Biochemist: The target is a PBP superfamily domain protein from Pelotomaculum, possibly just one domain of it, and the binder is an antibody Fv.

Target sequence: MLVNLVYREQGLILGEGNPKNIRSLEDLARPGLTFVNRQRGSGTRILLDYRLAELGVDTDIIHGYDHEEYTHMAVAAAVKAGAADVGLGIRAAAQALGLKYIGIAQERYDLCIPAEYFDTPYIQRLLEVVSLYDLRDCGKVMWQS

Starting design: VH: QVQLVQSGAEVKKPGSSVKVSCKASGGSSRLGTISWVRQAPGQGLEWMGWILASVGRTNYAQKFQGRVIITADESSNTAYMELNSLKSEDTAVYYCAKTPTPSETPDGVFPRGAFGIWGQGTMVTVSS VL: DIVLTQTPLSLPVSLGDQASISCRSSQSVVDKKGNTYLHWYLQKPGQSPKLLIYKVSNRLSGVPDRFSGSGSGTDFTLKISRVEAEDLGVYFCSQLGKDMRVTFGAGTKLELK

In silico complex, binder last:
Amino acid sequence: MLVNLVYREQGLILGEGNPKNIRSLEDLARPGLTFVNRQRGSGTRILLDYRLAELGVDTDIIHGYDHEEYTHMAVAAAVKAGAADVGLGIRAAAQALGLKYIGIAQERYDLCIPAEYFDTPYIQRLLEVVSLYDLRDCGKVMWQS
Amino acid sequence: QVQLVQSGAEVKKPGSSVKVSCKASGGSSRLGTISWVRQAPGQGLEWMGWILASVGRTNYAQKFQGRVIITADESSNTAYMELNSLKSEDTAVYYCAKTPTPSETPDGVFPRGAFGIWGQGTMVTVSS
Amino acid sequence: DIVLTQTPLSLPVSLGDQASISCRSSQSVVDKKGNTYLHWYLQKPGQSPKLLIYKVSNRLSGVPDRFSGSGSGTDFTLKISRVEAEDLGVYFCSQLGKDMRVTFGAGTKLELK
């Protein structure tokens, strides 16, 4: 059973006014753009790498692909300072610095509850307190909670 | 199942041009980055160049720079390779090929830099 | 450009033999992150090439485990532990460089004695 706890929109943080006219992930492959990434292994980075692979975009042609920042705010700061034209991050980080933003996916944080524990009093009591309760099946992968 | 389907065989005279098409079909397939590779009769494989269809960015092998033009049409999901000033040495089978995306592989892997999906090939014969 | 030299160019075998094919690059094909984009293909007569192994040693799904790839730096090997009739054809190595250029080896023909 999956219980969705929070959504965070993932996307591209752009300079004020979007001066390079960036409209999609494929645009990261345009010559003359400098990109700043999140650290390898972050949820945001994993999503980016998957989406680029699905679009057939080889990351070696993206200038700045290896430049990593370890927080969303650090990415936003690099774009604000003009060190990069575009960075990978969340809407909230772009908004905090007055930057433009293009969403590319929502990052979900789910609670995966083993089926044998779902109906226990402790778990049901937890679910009653959660304001964004949403019931789903963990069918592909069984994770310990 | 993604397929790359190429145009039919062509017979050309020296000095002319040929334009071979490569259409991606099946499932929710997209061109992505398409490479062109040729093979003269009894010979090995020779990479000619690639195009990233979405932005029109190209990279050509030095040998073909100035003679090859690779283009793509996203609306028809088709890539093209045009070879100009044909010579008898250009007689070959011309392939389009791509790296499969994770959705295009049975186990969800991304074999980056490898050509897992190939067109059927187009024979181009250059003779007088 | 990076040149890939395959040896031997022709490899006569009997069914059930072990086969070994070499691919040597003119310079290191290992990138600064330690990735090596060296790949192996089989082309049967009248067919398009088929990817077998990517990044030196990773078998694509559906490729039998009798195929194994190994190597580092400039020296790479494809081994077939027990050759079957379906394994006959021409094997190519390839590499993807930092300049996003691809080169192929000249091929090794695996054929019956």

What is the site like?

Structural biologist: It is rich in acids, spanning helical residues such as E26, A29, A53 and E54 and a loop from G56 to I61. Numbering is sequential along each chain; H: and L: mark the binder's heavy and light chains, and target residues are unprefixed. All structures and outcomes here are computed, not measured.

Biochemist: Judge the variant with R to K at position H:57 and R to L at H:112: does binding drop?

Structural biologist: Yes, predicted binding drops sharply, and no reliable pose emerges. H:R57 hydrogen-bonds to the A29 and I61 backbone, while H:R112 forms salt bridges with D58 and D60. Lysine offers fewer hydrogen bonds and leucine no charge, so either could be responsible.

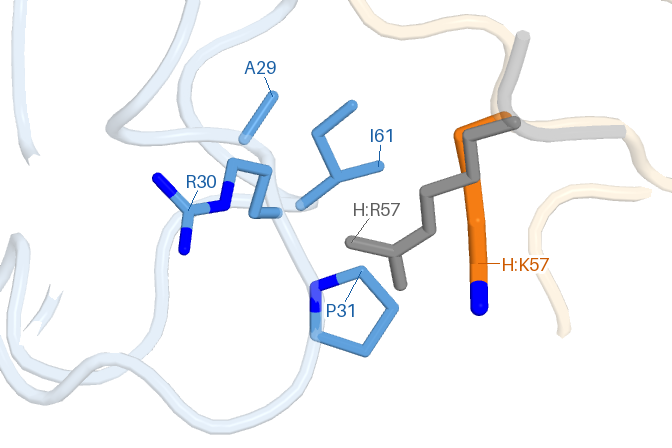
R to K at H:57, overlaid on the earlier pose near A29, R30, P31 and I61, with the old side chain gray, the new orange and target residues blue. Dashes in these pictures mark polar contacts in a single prediction; the discussion ignores those that don't recur across predictions.

Biochemist: Might S to R at H:54 with F to Y at H:110 bind more poorly?

Structural biologist: No, it should bind better, and it becomes the incumbent, our best so far. H:54 still rests against E26 and H:110 against A53. Arginine may suit the acidic surroundings, but the contacts single out neither substitution.

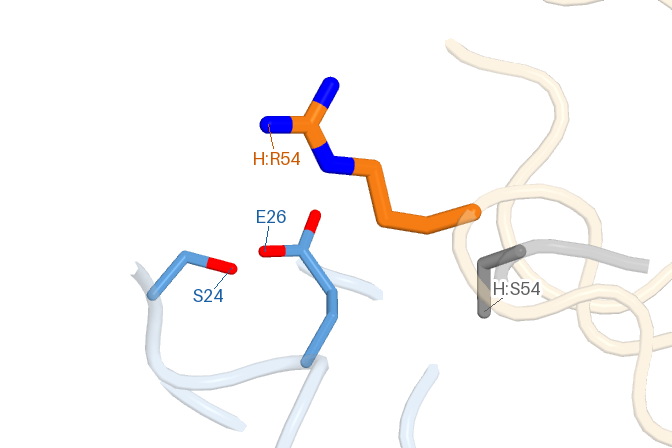
S to R at H:54, near S24 and E26.

Biochemist: Should I expect V to I at H:55 to boost binding?

Structural biologist: Yes, a boost is predicted, and we keep it. Valine touches E26 and R30; isoleucine also reaches A29. Its extra carbon probably improves the fit, although H:R57 stops leaning on I61.

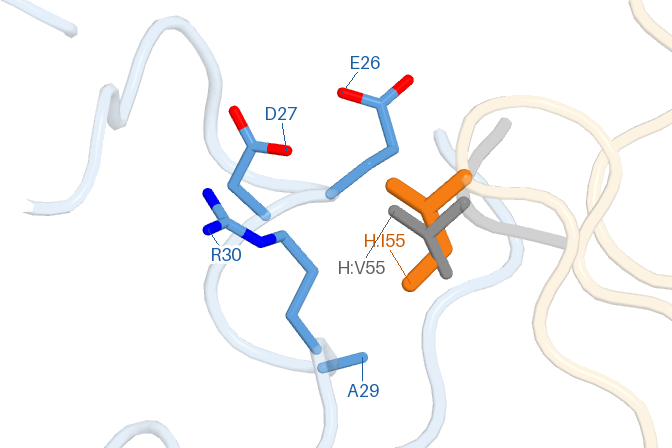
V to I at H:55, with E26, D27, A29 and R30.

Biochemist: Judge L to V at H:52: does binding drop?

Structural biologist: Yes, in the prediction it drops. Leucine sits against V57, whereas valine only grazes V57 and I61, apparently too short for this hydrophobic patch.

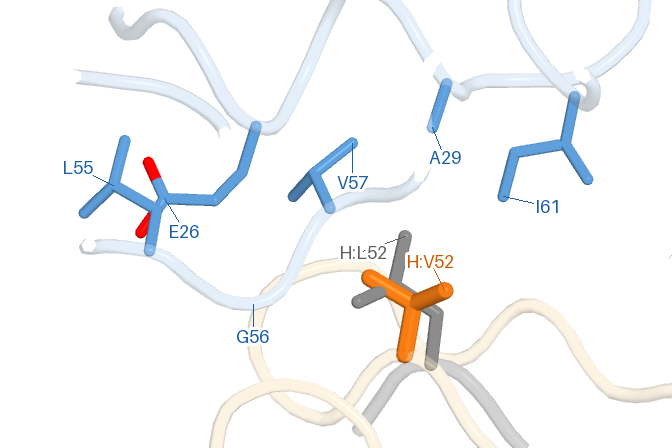
L to V at H:52, with target residues including V57 and I61.

Biochemist: Might Y to F at H:110 with R to M at H:112 bind more poorly?

Structural biologist: Yes, far poorer binding is expected, with no trustworthy pose. Phenylalanine already contacts A53 in the starting design, so I suspect methionine, which cannot replace arginine's salt bridges to D58 and D60.

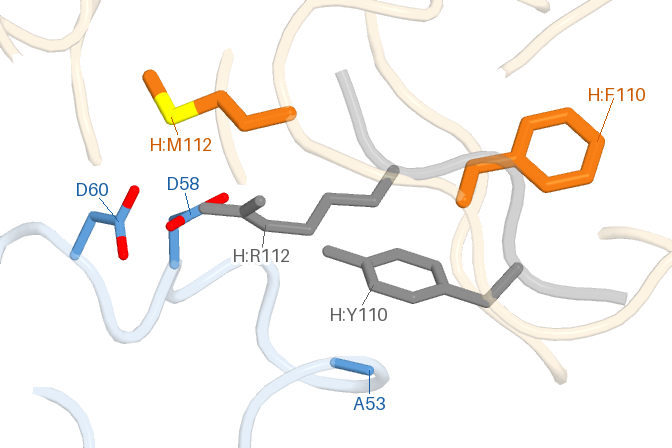
Y to F at H:110 and R to M at H:112, overlaid on the earlier pose near A53, D58 and D60.

Biochemist: Should I expect a boost from I to V at H:55 with S to G at H:103?

Structural biologist: No, expect a steep decline; the complex cannot be modelled with confidence. Valine alone would just restore an earlier incumbent, which implicates glycine. H:S103 hydrogen-bonds to E54 through side chain and backbone, and glycine removes the hydroxyl and may loosen the loop.

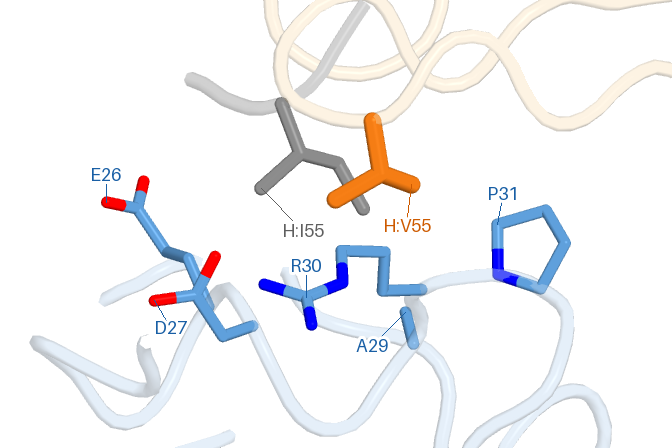
I to V at H:55, near E26, A29 and R30.

Biochemist: Judge L to R at L:96: does binding drop?

Structural biologist: No, predicted binding climbs, making this the incumbent. Leucine hardly reaches D58, while arginine forms salt bridges with D58 and D60 and lies against D60. H:R112 also gains a hydrogen bond to T59. The added charge pairing seems to outweigh L:D31 now sitting near the like-charged D60.

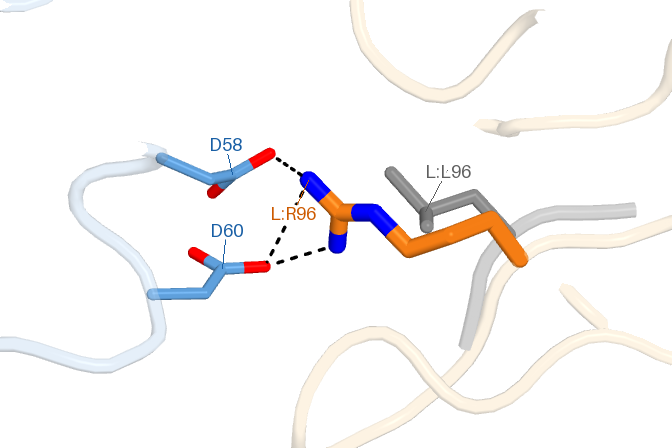
L to R at L:96, with D58 and D60.

Biochemist: Might R to K at L:96 bind more poorly?

Structural biologist: No, predicted binding is similar, so arginine stays. Lysine pairs only with D58, and H:R112 loses its bridge to D60. Backbone hydrogen bonds from L:D99 and L:M100 to D60 may compensate.

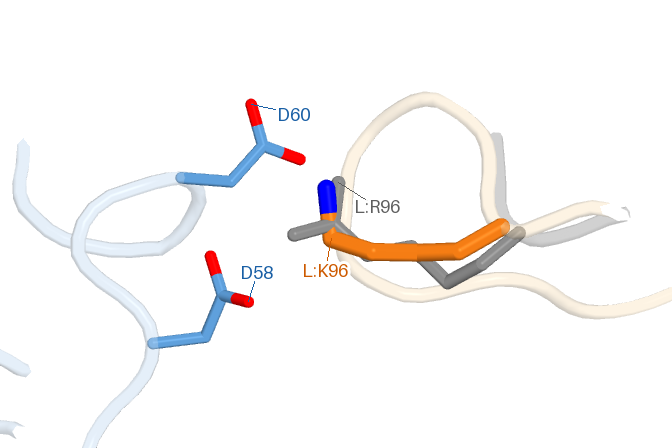
R to K at L:96, with D58 and D60.

Biochemist: Should I expect R to S at H:54 with R to W at L:96 to boost binding?

Structural biologist: No, expect a large decline. Serine still meets E26, but tryptophan merely brushes D58 and forms no salt bridges. The pose shifts, and H:R112 loses its bond to T59. A bulky neutral ring plausibly suits these aspartates poorly, though this variant cannot separate the substitutions.

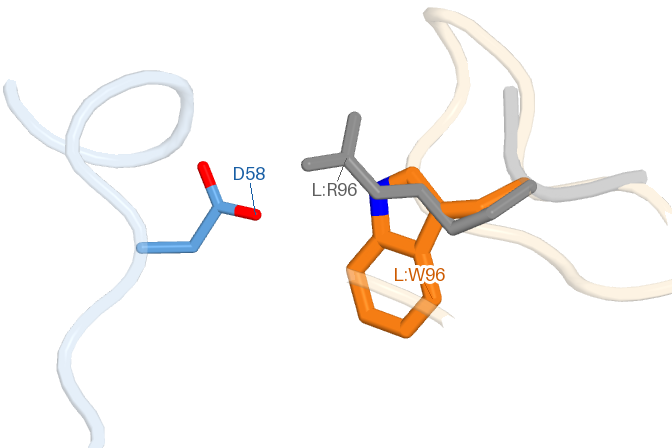
R to W at L:96 near D58, with the old binder overlaid on the new pose.

Biochemist: Judge Y to F at H:110 alone: does binding drop?

Structural biologist: No, it holds steady in the prediction, and tyrosine stays. Either ring covers A53, so the hydroxyl looks dispensable. That further implicates methionine at H:112 in the earlier pairing.

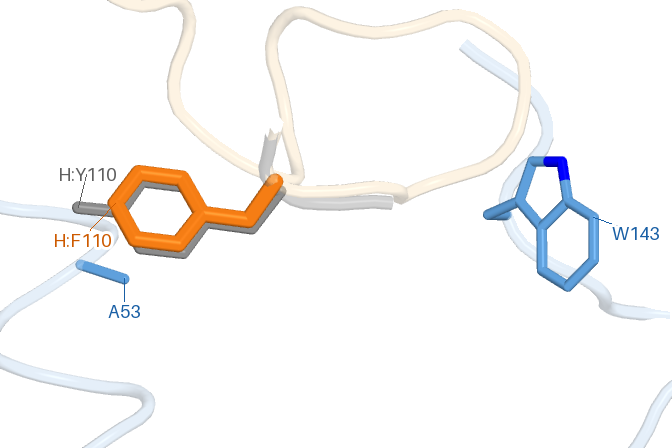
Y to F at H:110, with A53 and W143.

Biochemist: Might N to T at L:58 bind more poorly?

Structural biologist: No, binding should be similar, and the incumbent stands. Neither side chain makes lasting contact with the target.

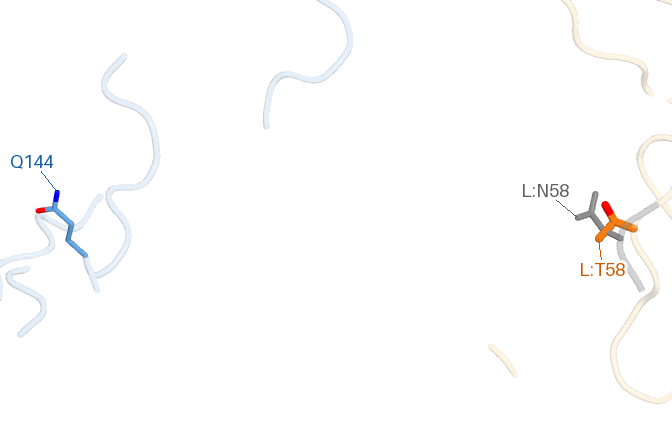
N to T at L:58, with Q144.

Biochemist: Should I expect K to E at L:55 to boost binding?

Structural biologist: No, expect essentially no change, so lysine stays. It only skims S145 and glutamate has no stable contact, so the charge reversal probably goes unfelt.

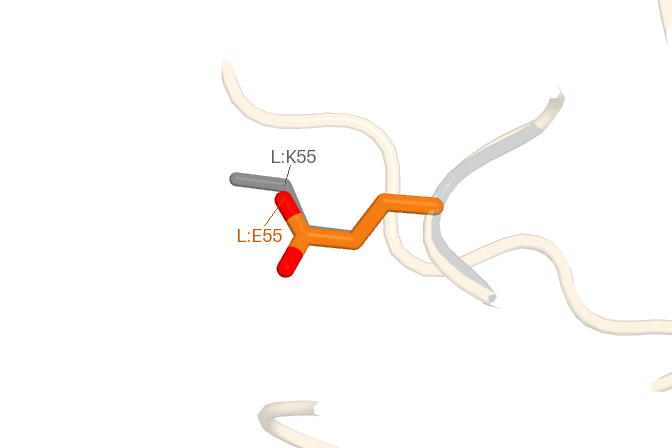
K to E at L:55, with the old binder overlaid on the new pose and no target residue close enough to draw.

Biochemist: Judge N to L at L:58: does binding drop?

Structural biologist: No, modelled binding holds steady, and asparagine remains. Leucine finds no consistent partner either, so its hydrophobic surface has nothing to cover.

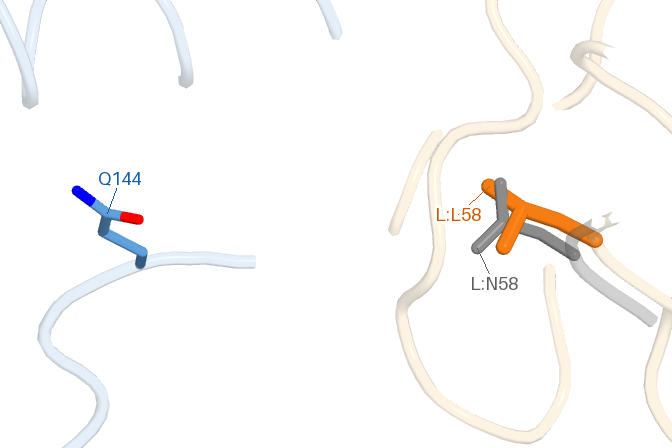
N to L at L:58, with Q144.

Biochemist: Might K to E at L:33 bind more poorly?

Structural biologist: No, binding should be similar, and we keep lysine. A salt bridge with D66 gives way to neighboring like charges, so the contacts don't explain this tolerance. Perhaps the pair is exposed enough for water to screen it.

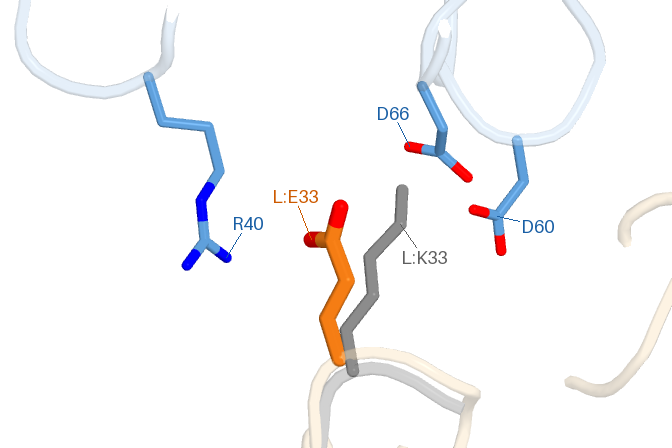
K to E at L:33, with R40, D60 and D66.

Biochemist: Should I expect Y to V at H:110 to boost binding?

Structural biologist: No, expect a decline. Valine loses the ring's contact with A53, although H:V109 moves in. H:T101 also leaves A53, and H:R112 loses its D58 salt bridge and T59 hydrogen bond. The ring may therefore brace the surrounding loop.

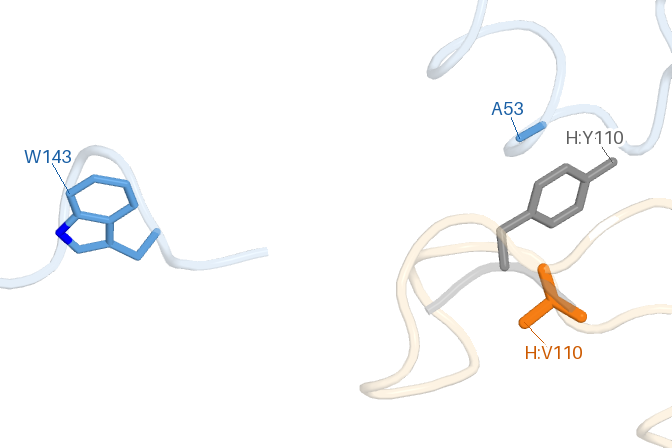
Y to V at H:110, with A53 and W143.

Biochemist: Judge R to S at H:54 with K to H at L:33: does binding drop?

Structural biologist: No, predicted binding holds steady, and the incumbent stays. Serine still touches E26, histidine hydrogen-bonds to D66, and L:K32 takes over that salt bridge, though H:R112 loses its bridge to D60. Serine's tolerance here points to tryptophan at L:96 as the likelier cause of that earlier decline.

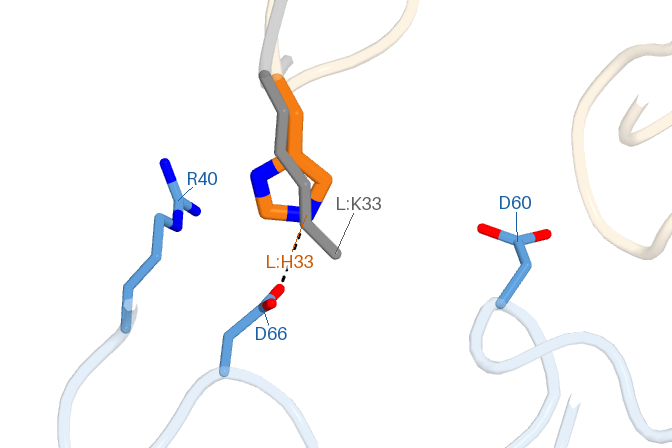
K to H at L:33, with R40, D60 and D66.

Biochemist: Which design is best overall?

Structural biologist: The one carrying S to R at H:54, V to I at H:55, F to Y at H:110 and L to R at L:96. It is predicted to bind far better than the start, with a confidently modelled interface.

Final design: VH: QVQLVQSGAEVKKPGSSVKVSCKASGGSSRLGTISWVRQAPGQGLEWMGWILARIGRTNYAQKFQGRVIITADESSNTAYMELNSLKSEDTAVYYCAKTPTPSETPDGVYPRGAFGIWGQGTMVTVSS VL: DIVLTQTPLSLPVSLGDQASISCRSSQSVVDKKGNTYLHWYLQKPGQSPKLLIYKVSNRLSGVPDRFSGSGSGTDFTLKISRVEAEDLGVYFCSQRGKDMRVTFGAGTKLELK

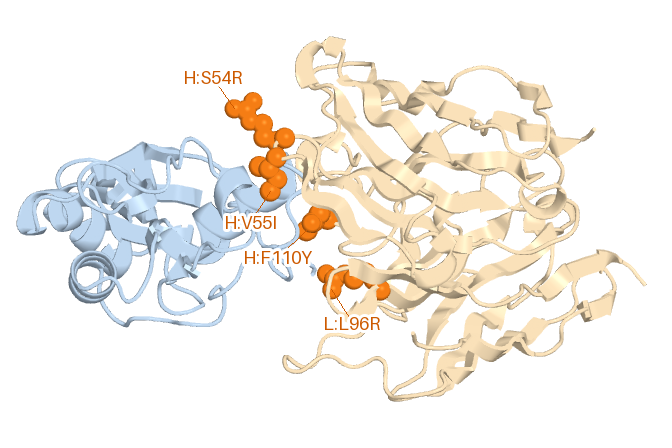
The final complex, with the target pale blue, the binder pale orange and side chains that differ from the start as orange spheres.

Biochemist: What does this target want from a binder?

Structural biologist: The predictions favor positive charge facing D58 and D60: arginine at H:112, and arginine or lysine at L:96. They favor hydrophobic side chains with enough reach, namely leucine at H:52 against V57, isoleucine at H:55 against A29, and an aromatic ring at H:110 over A53. Keep H:S103 bonded to E54 and, provisionally, H:R57 bonded to the target backbone, since it is only ever changed alongside H:112.

H:54, L:33, L:55 and L:58 appear more forgiving. Avoid shortening the hydrophobic contacts, putting glycine at H:103, or replacing the positive charges beside D58 and D60 with neutral side chains.